# Designing a minibinder against TabA

The target is the toxin-antitoxin biofilm protein TabA from Bacteroidales.

Target sequence: MILDSLKNGIKYASLNPGFAKAFEYLNNTDLSALAVGKVELDGSDLVVNIVDITGKPEDQARMETHQNFIDIQVPVGQAERMGWKAADKLADITEPYNEAKDVTFFGDKATCFIDVLPYEFAIFFPEDGHQPGISTGTYRKIIVKVRV

Starting binder: GPKEDLIAAAKQLMAENKDNPDLYDFFKDILDAAEAGDENAIIRLVQAQLKKATEAEKPSLKRLLDELDDYFKGPFYYEDIYSLYDQYLPGLDQ

All structures and binding outcomes described here are computed predictions, not measurements.

## Helix 3, the loop and helix 5

Q: In round 1, what does R44Y+Q47I do in the binder's helix 3?

A: It is predicted to diminish binding. I47 rests against target V36 as Q47 did, but Y44 loses the arginine's hydrogen bond to the V36 backbone. That loss may be the cost, though neither mutation is isolated. The starting design remains the incumbent, the best so far.

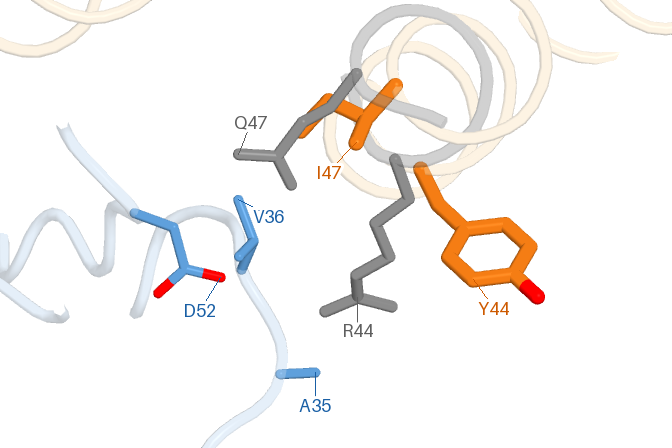
R44Y+Q47I near target A35, V36 and D52, with old side chains gray, new ones orange and target residues blue. Dashes in these pictures mark polar contacts in a single prediction; the text follows the consensus of the predictions, so the two can differ.

Q: How does P75W+Y77Q+Q87Y, spanning helix 5 and the loop before it, fare in round 2?

A: It underperforms the incumbent in silico. Binder P75 lay against target F69, D102 and K145, whereas W75 sits on target G37 and K38. Q77 gives up the tyrosine's hold on K38, and Y87 trades target T54 for D52 and T138. The binder shifts, also losing its D69 backbone hydrogen bond to target K101 and its F76 packing on target V47.

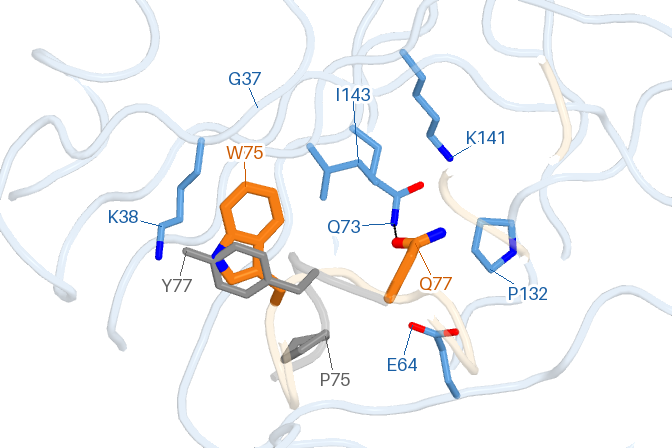
P75W+Y77Q near target G37, K38 and E64, with the old binder laid onto the new pose.

Q: Round 3 tries Y77F+Y78R+Y85K in the same region. What happens?

A: Predicted binding is improved, and this becomes the incumbent. F77 lacks the hydroxyl for a hydrogen bond to target K38 but lies against both G37 and K38. R78 exchanges packing on target K101, V103 and F105 for a salt bridge to E64. Binder position 85 has no lasting contact either way. The new charge pair plausibly helps, but the credit belongs to the set.

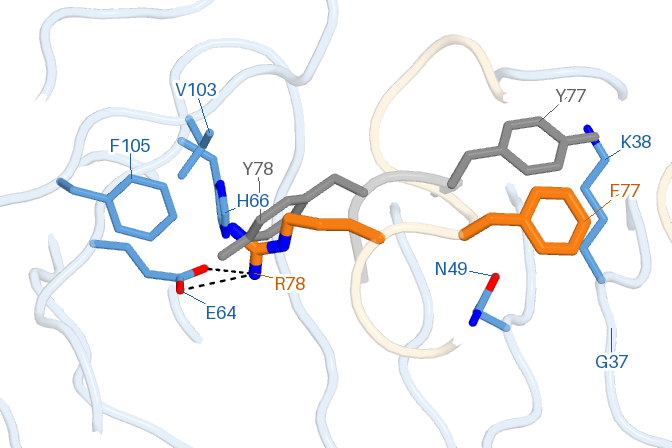
Y77F+Y78R with target G37, K38, E64, V103 and F105.

Q: What follows from D69K+P75I+E79Q, across helix 4, the loop and helix 5, in round 4?

A: Predicted binding is sharply reduced, and the binder cannot be placed reliably. In the incumbent, D69 makes a backbone hydrogen bond with target K101, P75 leans on target F69 and K145, and E79 meets target V51 and I143. Which disturbance matters most is unclear.

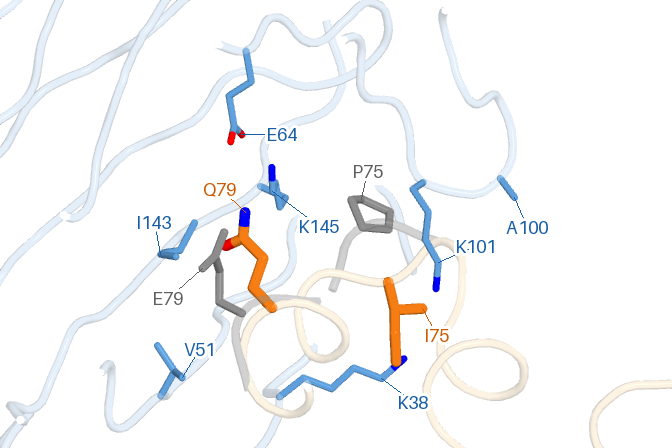
P75I+E79Q laid onto the earlier pose, near target V51, I143 and K145.

Q: In round 5, how does the loop respond to G74Y?

A: The variant underperforms in silico. Y74 gains packing on target F69 and D102, but the backbone hydrogen bonds from binder 74 to target A100 and binder F72 to target K101 disappear. New links from binder D69 to target K101 and binder S83 to target D52 do not compensate. Glycine probably permits a loop shape that tyrosine disfavors.

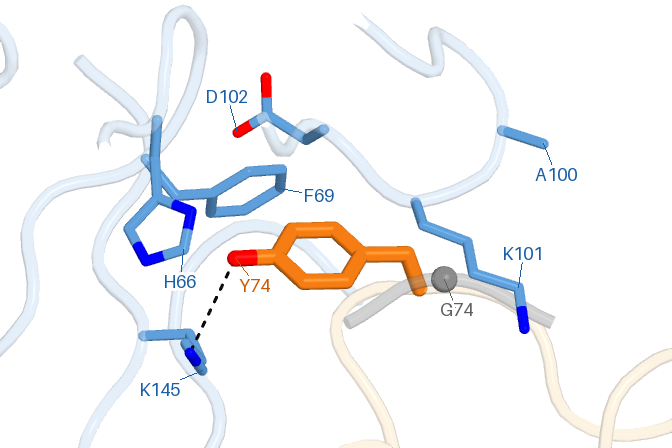
G74Y beside target F69, A100, K101 and D102.

## Around target V36, K38 and V51

Q: What is the effect of E39R+F77L, in helix 3 and the loop, in round 6?

A: The pair is predicted to diminish binding greatly, leaving no dependable pose. Binder E39 formed a salt bridge with target K38, while F77 covered G37 and K38. Arginine would likely repel that lysine, and leucine lacks a flat ring, so either could be responsible.

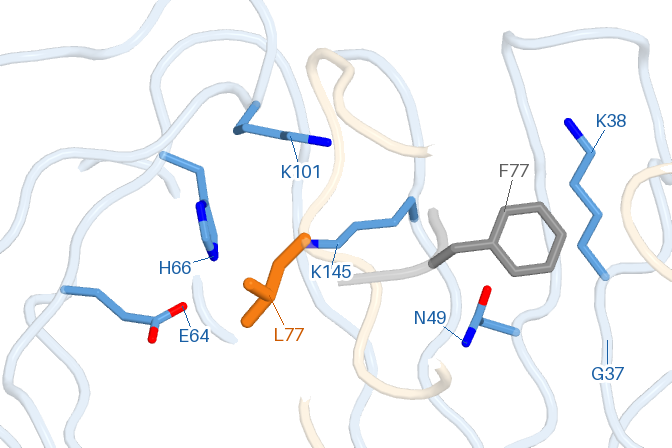
F77L laid onto the earlier pose, near target G37 and K38.

Q: Round 7 puts N40M+I43L into helix 3. How does it compare?

A: It falls far below the incumbent in silico, with no trustworthy placement. Binder N40 touched target G37 and hydrogen-bonded to the K38 backbone, while I43 only grazed target V36 and G37. Methionine lacks asparagine's amide, a likely but unisolated cause.

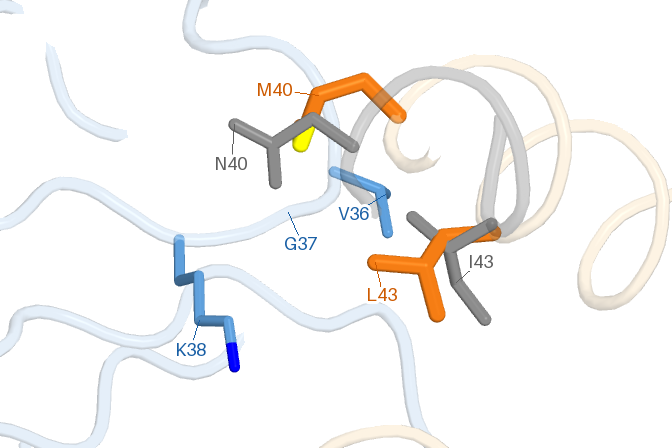
N40M+I43L with target V36, G37 and K38.

Q: What does D80A in helix 5 do in round 8?

A: It is predicted to boost binding and joins the incumbent. D80 pressed against target V51, whereas A80 only brushes it, so extra packing is not the explanation. Presumably it helps to remove a charge from beside a hydrophobic side chain, where a carboxylate would be partly stripped of water.

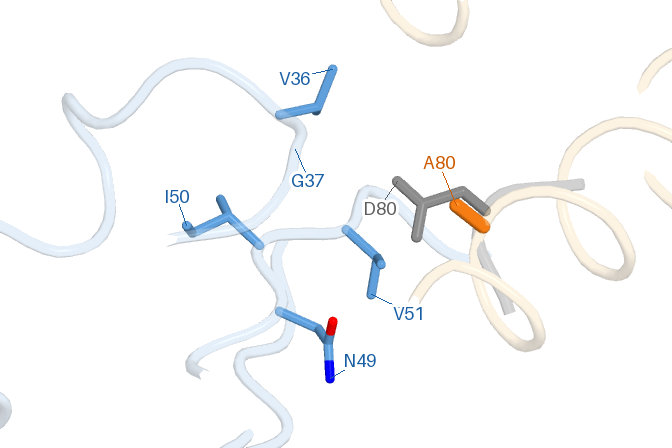
D80A near target N49, I50 and V51.

Q: How does R44Q in helix 3 fare in round 9?

A: Predicted binding is essentially unchanged, and the incumbent keeps R44. Glutamine preserves the hydrogen bond to the target V36 backbone, packing on V36 instead of A35. Binder E79 gains a salt bridge to target K145 and binder Q87 packs on target T54, without net benefit. Hydrogen bonding seems to matter more than charge at position 44.

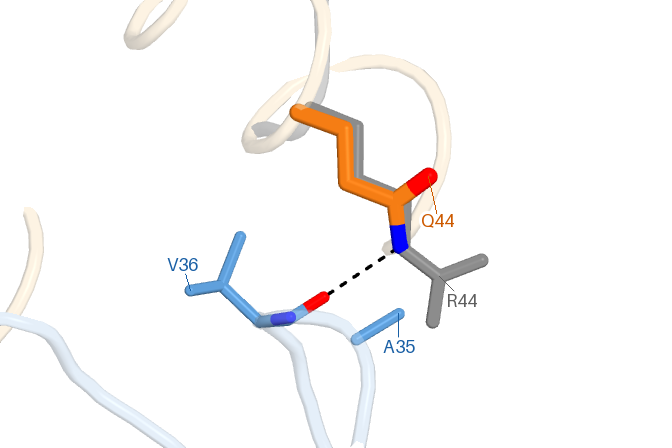
R44Q beside target A35 and V36.

Q: And R44Q+E55A, which adds a helix 4 mutation, in round 10?

A: It roughly ties the incumbent in silico and is not kept. Q44 again holds target V36, and binder position 55 has no stable contact before or after. The backbone bond between binder G74 and target A100 drops out, suggesting that its loss alone does not explain round 5.

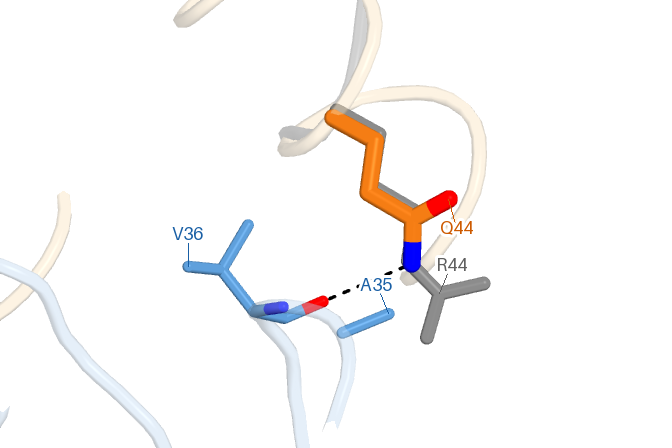
R44Q with target A35 and V36.

Q: What about R44Q+S60A, also in helices 3 and 4, in round 11?

A: Predicted binding stays about level, so the incumbent stands. Q44 retains its hydrogen bond to target V36, and neither serine nor alanine at binder position 60 steadily engages the target.

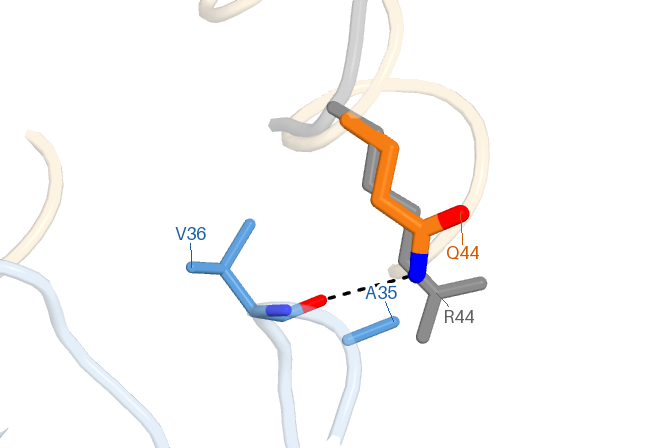
Target A35 and V36 around R44Q.

## The target's lysines and their surroundings

Q: Round 12 tests E39D+D69N in helices 3 and 4. What results?

A: Predicted binding is greatly reduced, and the pose becomes uncertain. Binder E39 paired with target K38, and D69 had a backbone hydrogen bond with target K101. Aspartate may be too short for the salt bridge, or asparagine may forfeit useful negative charge near K101. Even conservative swaps can be costly together.

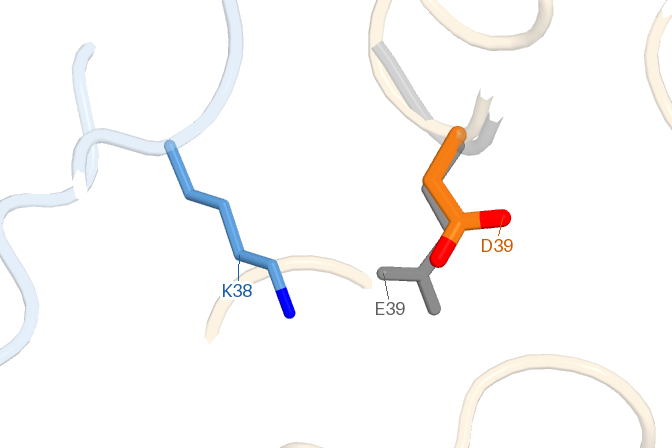
E39D laid onto the earlier pose, beside target K38.

Q: How does R44L+F72E+F76Y, in helix 3 and the loop, do in round 13?

A: It underperforms badly in silico, with no reliable arrangement. Leucine's side chain cannot hydrogen-bond to target V36. Binder F72 had a backbone bond with target K101, and F76 nestled among target S44, V47, F69 and K145, where an added hydroxyl may fit poorly. The effects cannot be separated.

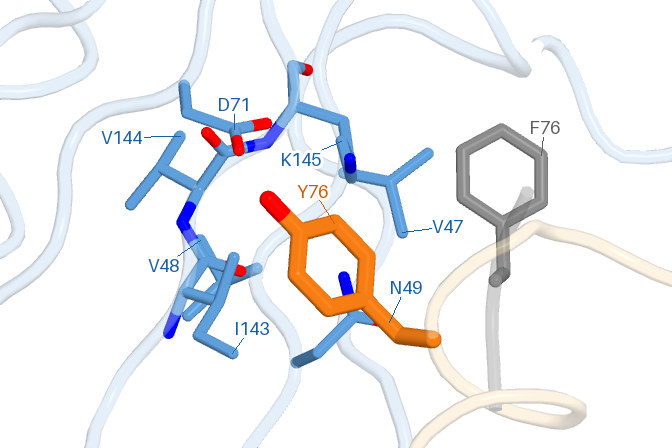
F76Y laid onto the earlier pose, near target V47, D71 and K145.

Q: What comes of E39M+F77W+D86N, across helix 3, the loop and helix 5, in round 14?

A: The trio is predicted to diminish binding severely, and no convincing complex emerges. It removes the charges that paired binder E39 with target K38 and binder D86 with target K56. Tryptophan may also be too bulky where F77 met target G37 and K38.

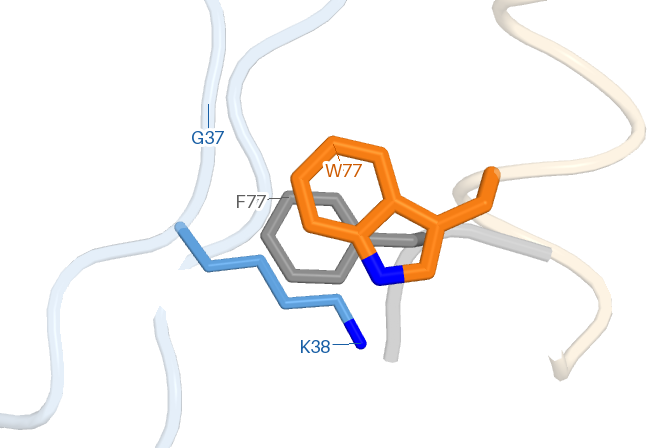
F77W with target G37 and K38.

## Helix 5 and the adjoining loop

Q: In round 15, what does Y82D+L84M do in helix 5?

A: It outperforms the incumbent in silico and replaces it. Y82 made only glancing contact with target R62, whereas D82 forms a salt bridge with it. Binder position 84 has no persistent contact in either form. Binder E79 gains a salt bridge to target K145, although like charges also approach: binder R78 to target R62, and binder E79 to target D71. Y82D looks the likelier contributor but is not tested alone.

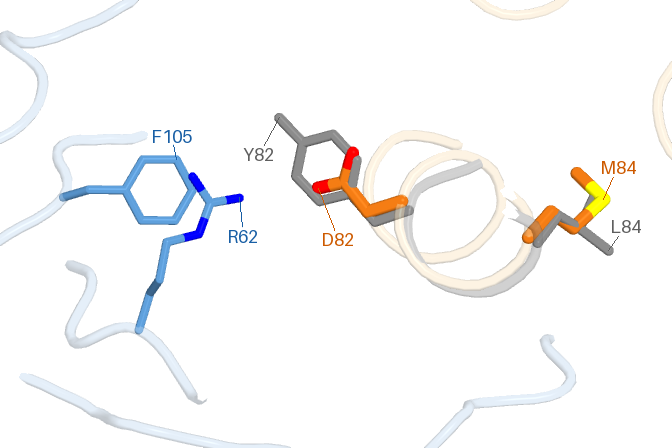
Y82D+L84M with target R62 and F105.

Q: How does the loop take F77I in round 16?

A: Predicted binding is strongly reduced. I77 still touches target K38 and adds a backbone hydrogen bond with N49, but it leaves G37. Binder N40 also comes off G37, and binder S83 loses its hydrogen bonds to the target backbone at D52 and T54. A flat ring may seat the wider interface in a way branched isoleucine cannot.

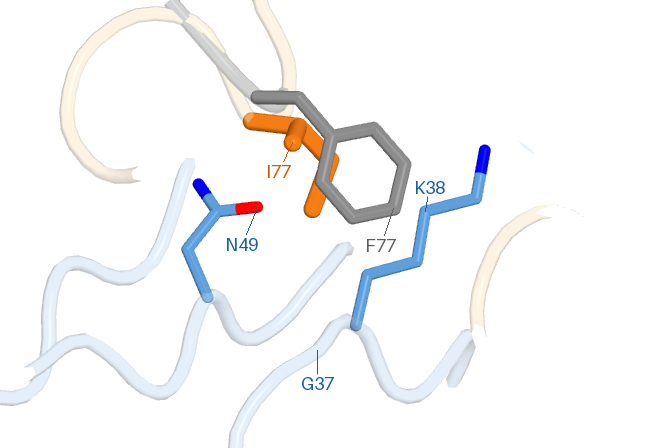
F77I beside target G37, K38 and N49.

Q: What does E79D in helix 5 change in round 17?

A: Predicted binding is about the same, and E79 stays. Aspartate keeps the packing on target I143 and loses the K145 salt bridge, but also withdraws from the acidic target E64 and D71, so the effects may cancel. Binder R78 moves away from target K145, and binder A80 from target V51.

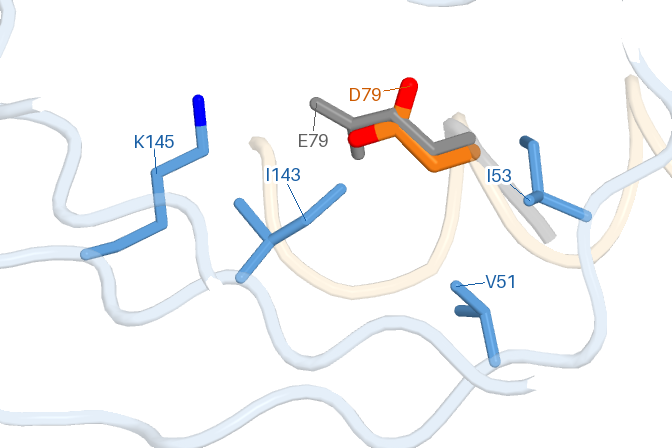
E79D near target V51, I143 and K145.

Q: Round 18 tries F72L+R78K+E79I in the loop and helix 5. What happens?

A: It underperforms by a wide margin in silico, without a credible pose. Binder F72 had its backbone bond with target K101, R78 paired with target E64 and touched V103, and E79 engaged target I143 and K145. Lysine may not match arginine's reach, and isoleucine may suit this charged patch poorly, but no single cause is established.

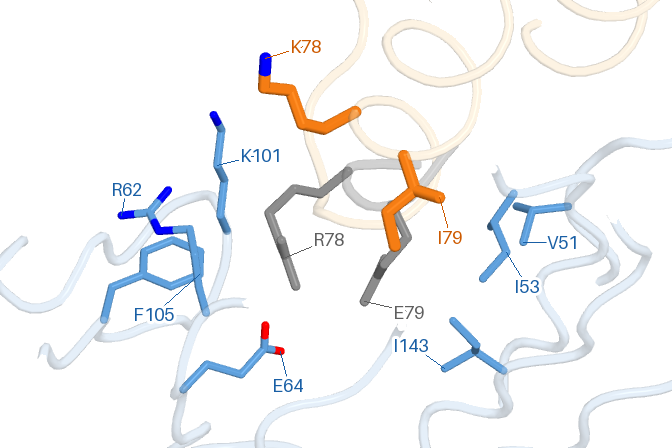
R78K+E79I near target R62, E64 and I143.

## The whole interface

The best design comes from round 15, carries Y77F+Y78R+D80A+Y82D+L84M+Y85K, and far outperforms the start in silico.

Final binder: GPKEDLIAAAKQLMAENKDNPDLYDFFKDILDAAEAGDENAIIRLVQAQLKKATEAEKPSLKRLLDELDDYFKGPFFREAIDSMKDQYLPGLDQ

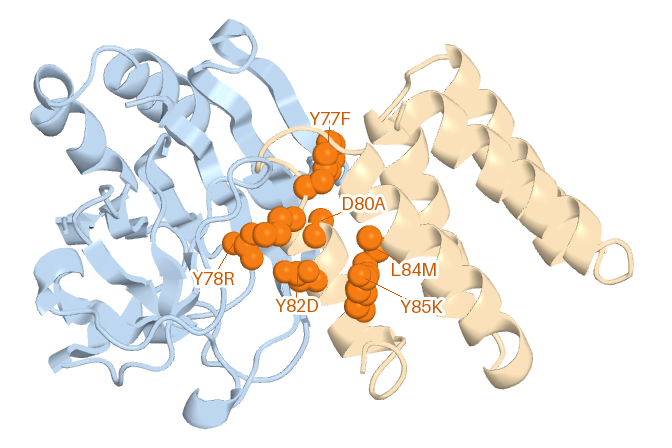
The final complex, with the target pale blue, the binder pale orange and side chains changed from the start as orange spheres.

The predictions favor a binder that complements TabA's charges: E39 for target K38, R78 for target E64, D82 for target R62 and D86 for target K56. Either acid serves at binder position 79, while small, uncharged alanine is preferred to aspartate at 80, beside target V51.

In the binder's loop, they favor glycine at 74, proline at 75 against target F69, phenylalanine at 76 by target V47 and F69, and phenylalanine at 77 over target G37 and K38. Binder N40, R44 or Q44, and S83 supply polar side chains for hydrogen bonds to the target backbone.

The clearest things to avoid are tyrosine at binder position 74 and isoleucine at 77, each predicted to diminish binding on its own. Combined mutations also argue, less directly, against replacing binder E39, N40 or D69, or giving up the hydrogen bond at 44.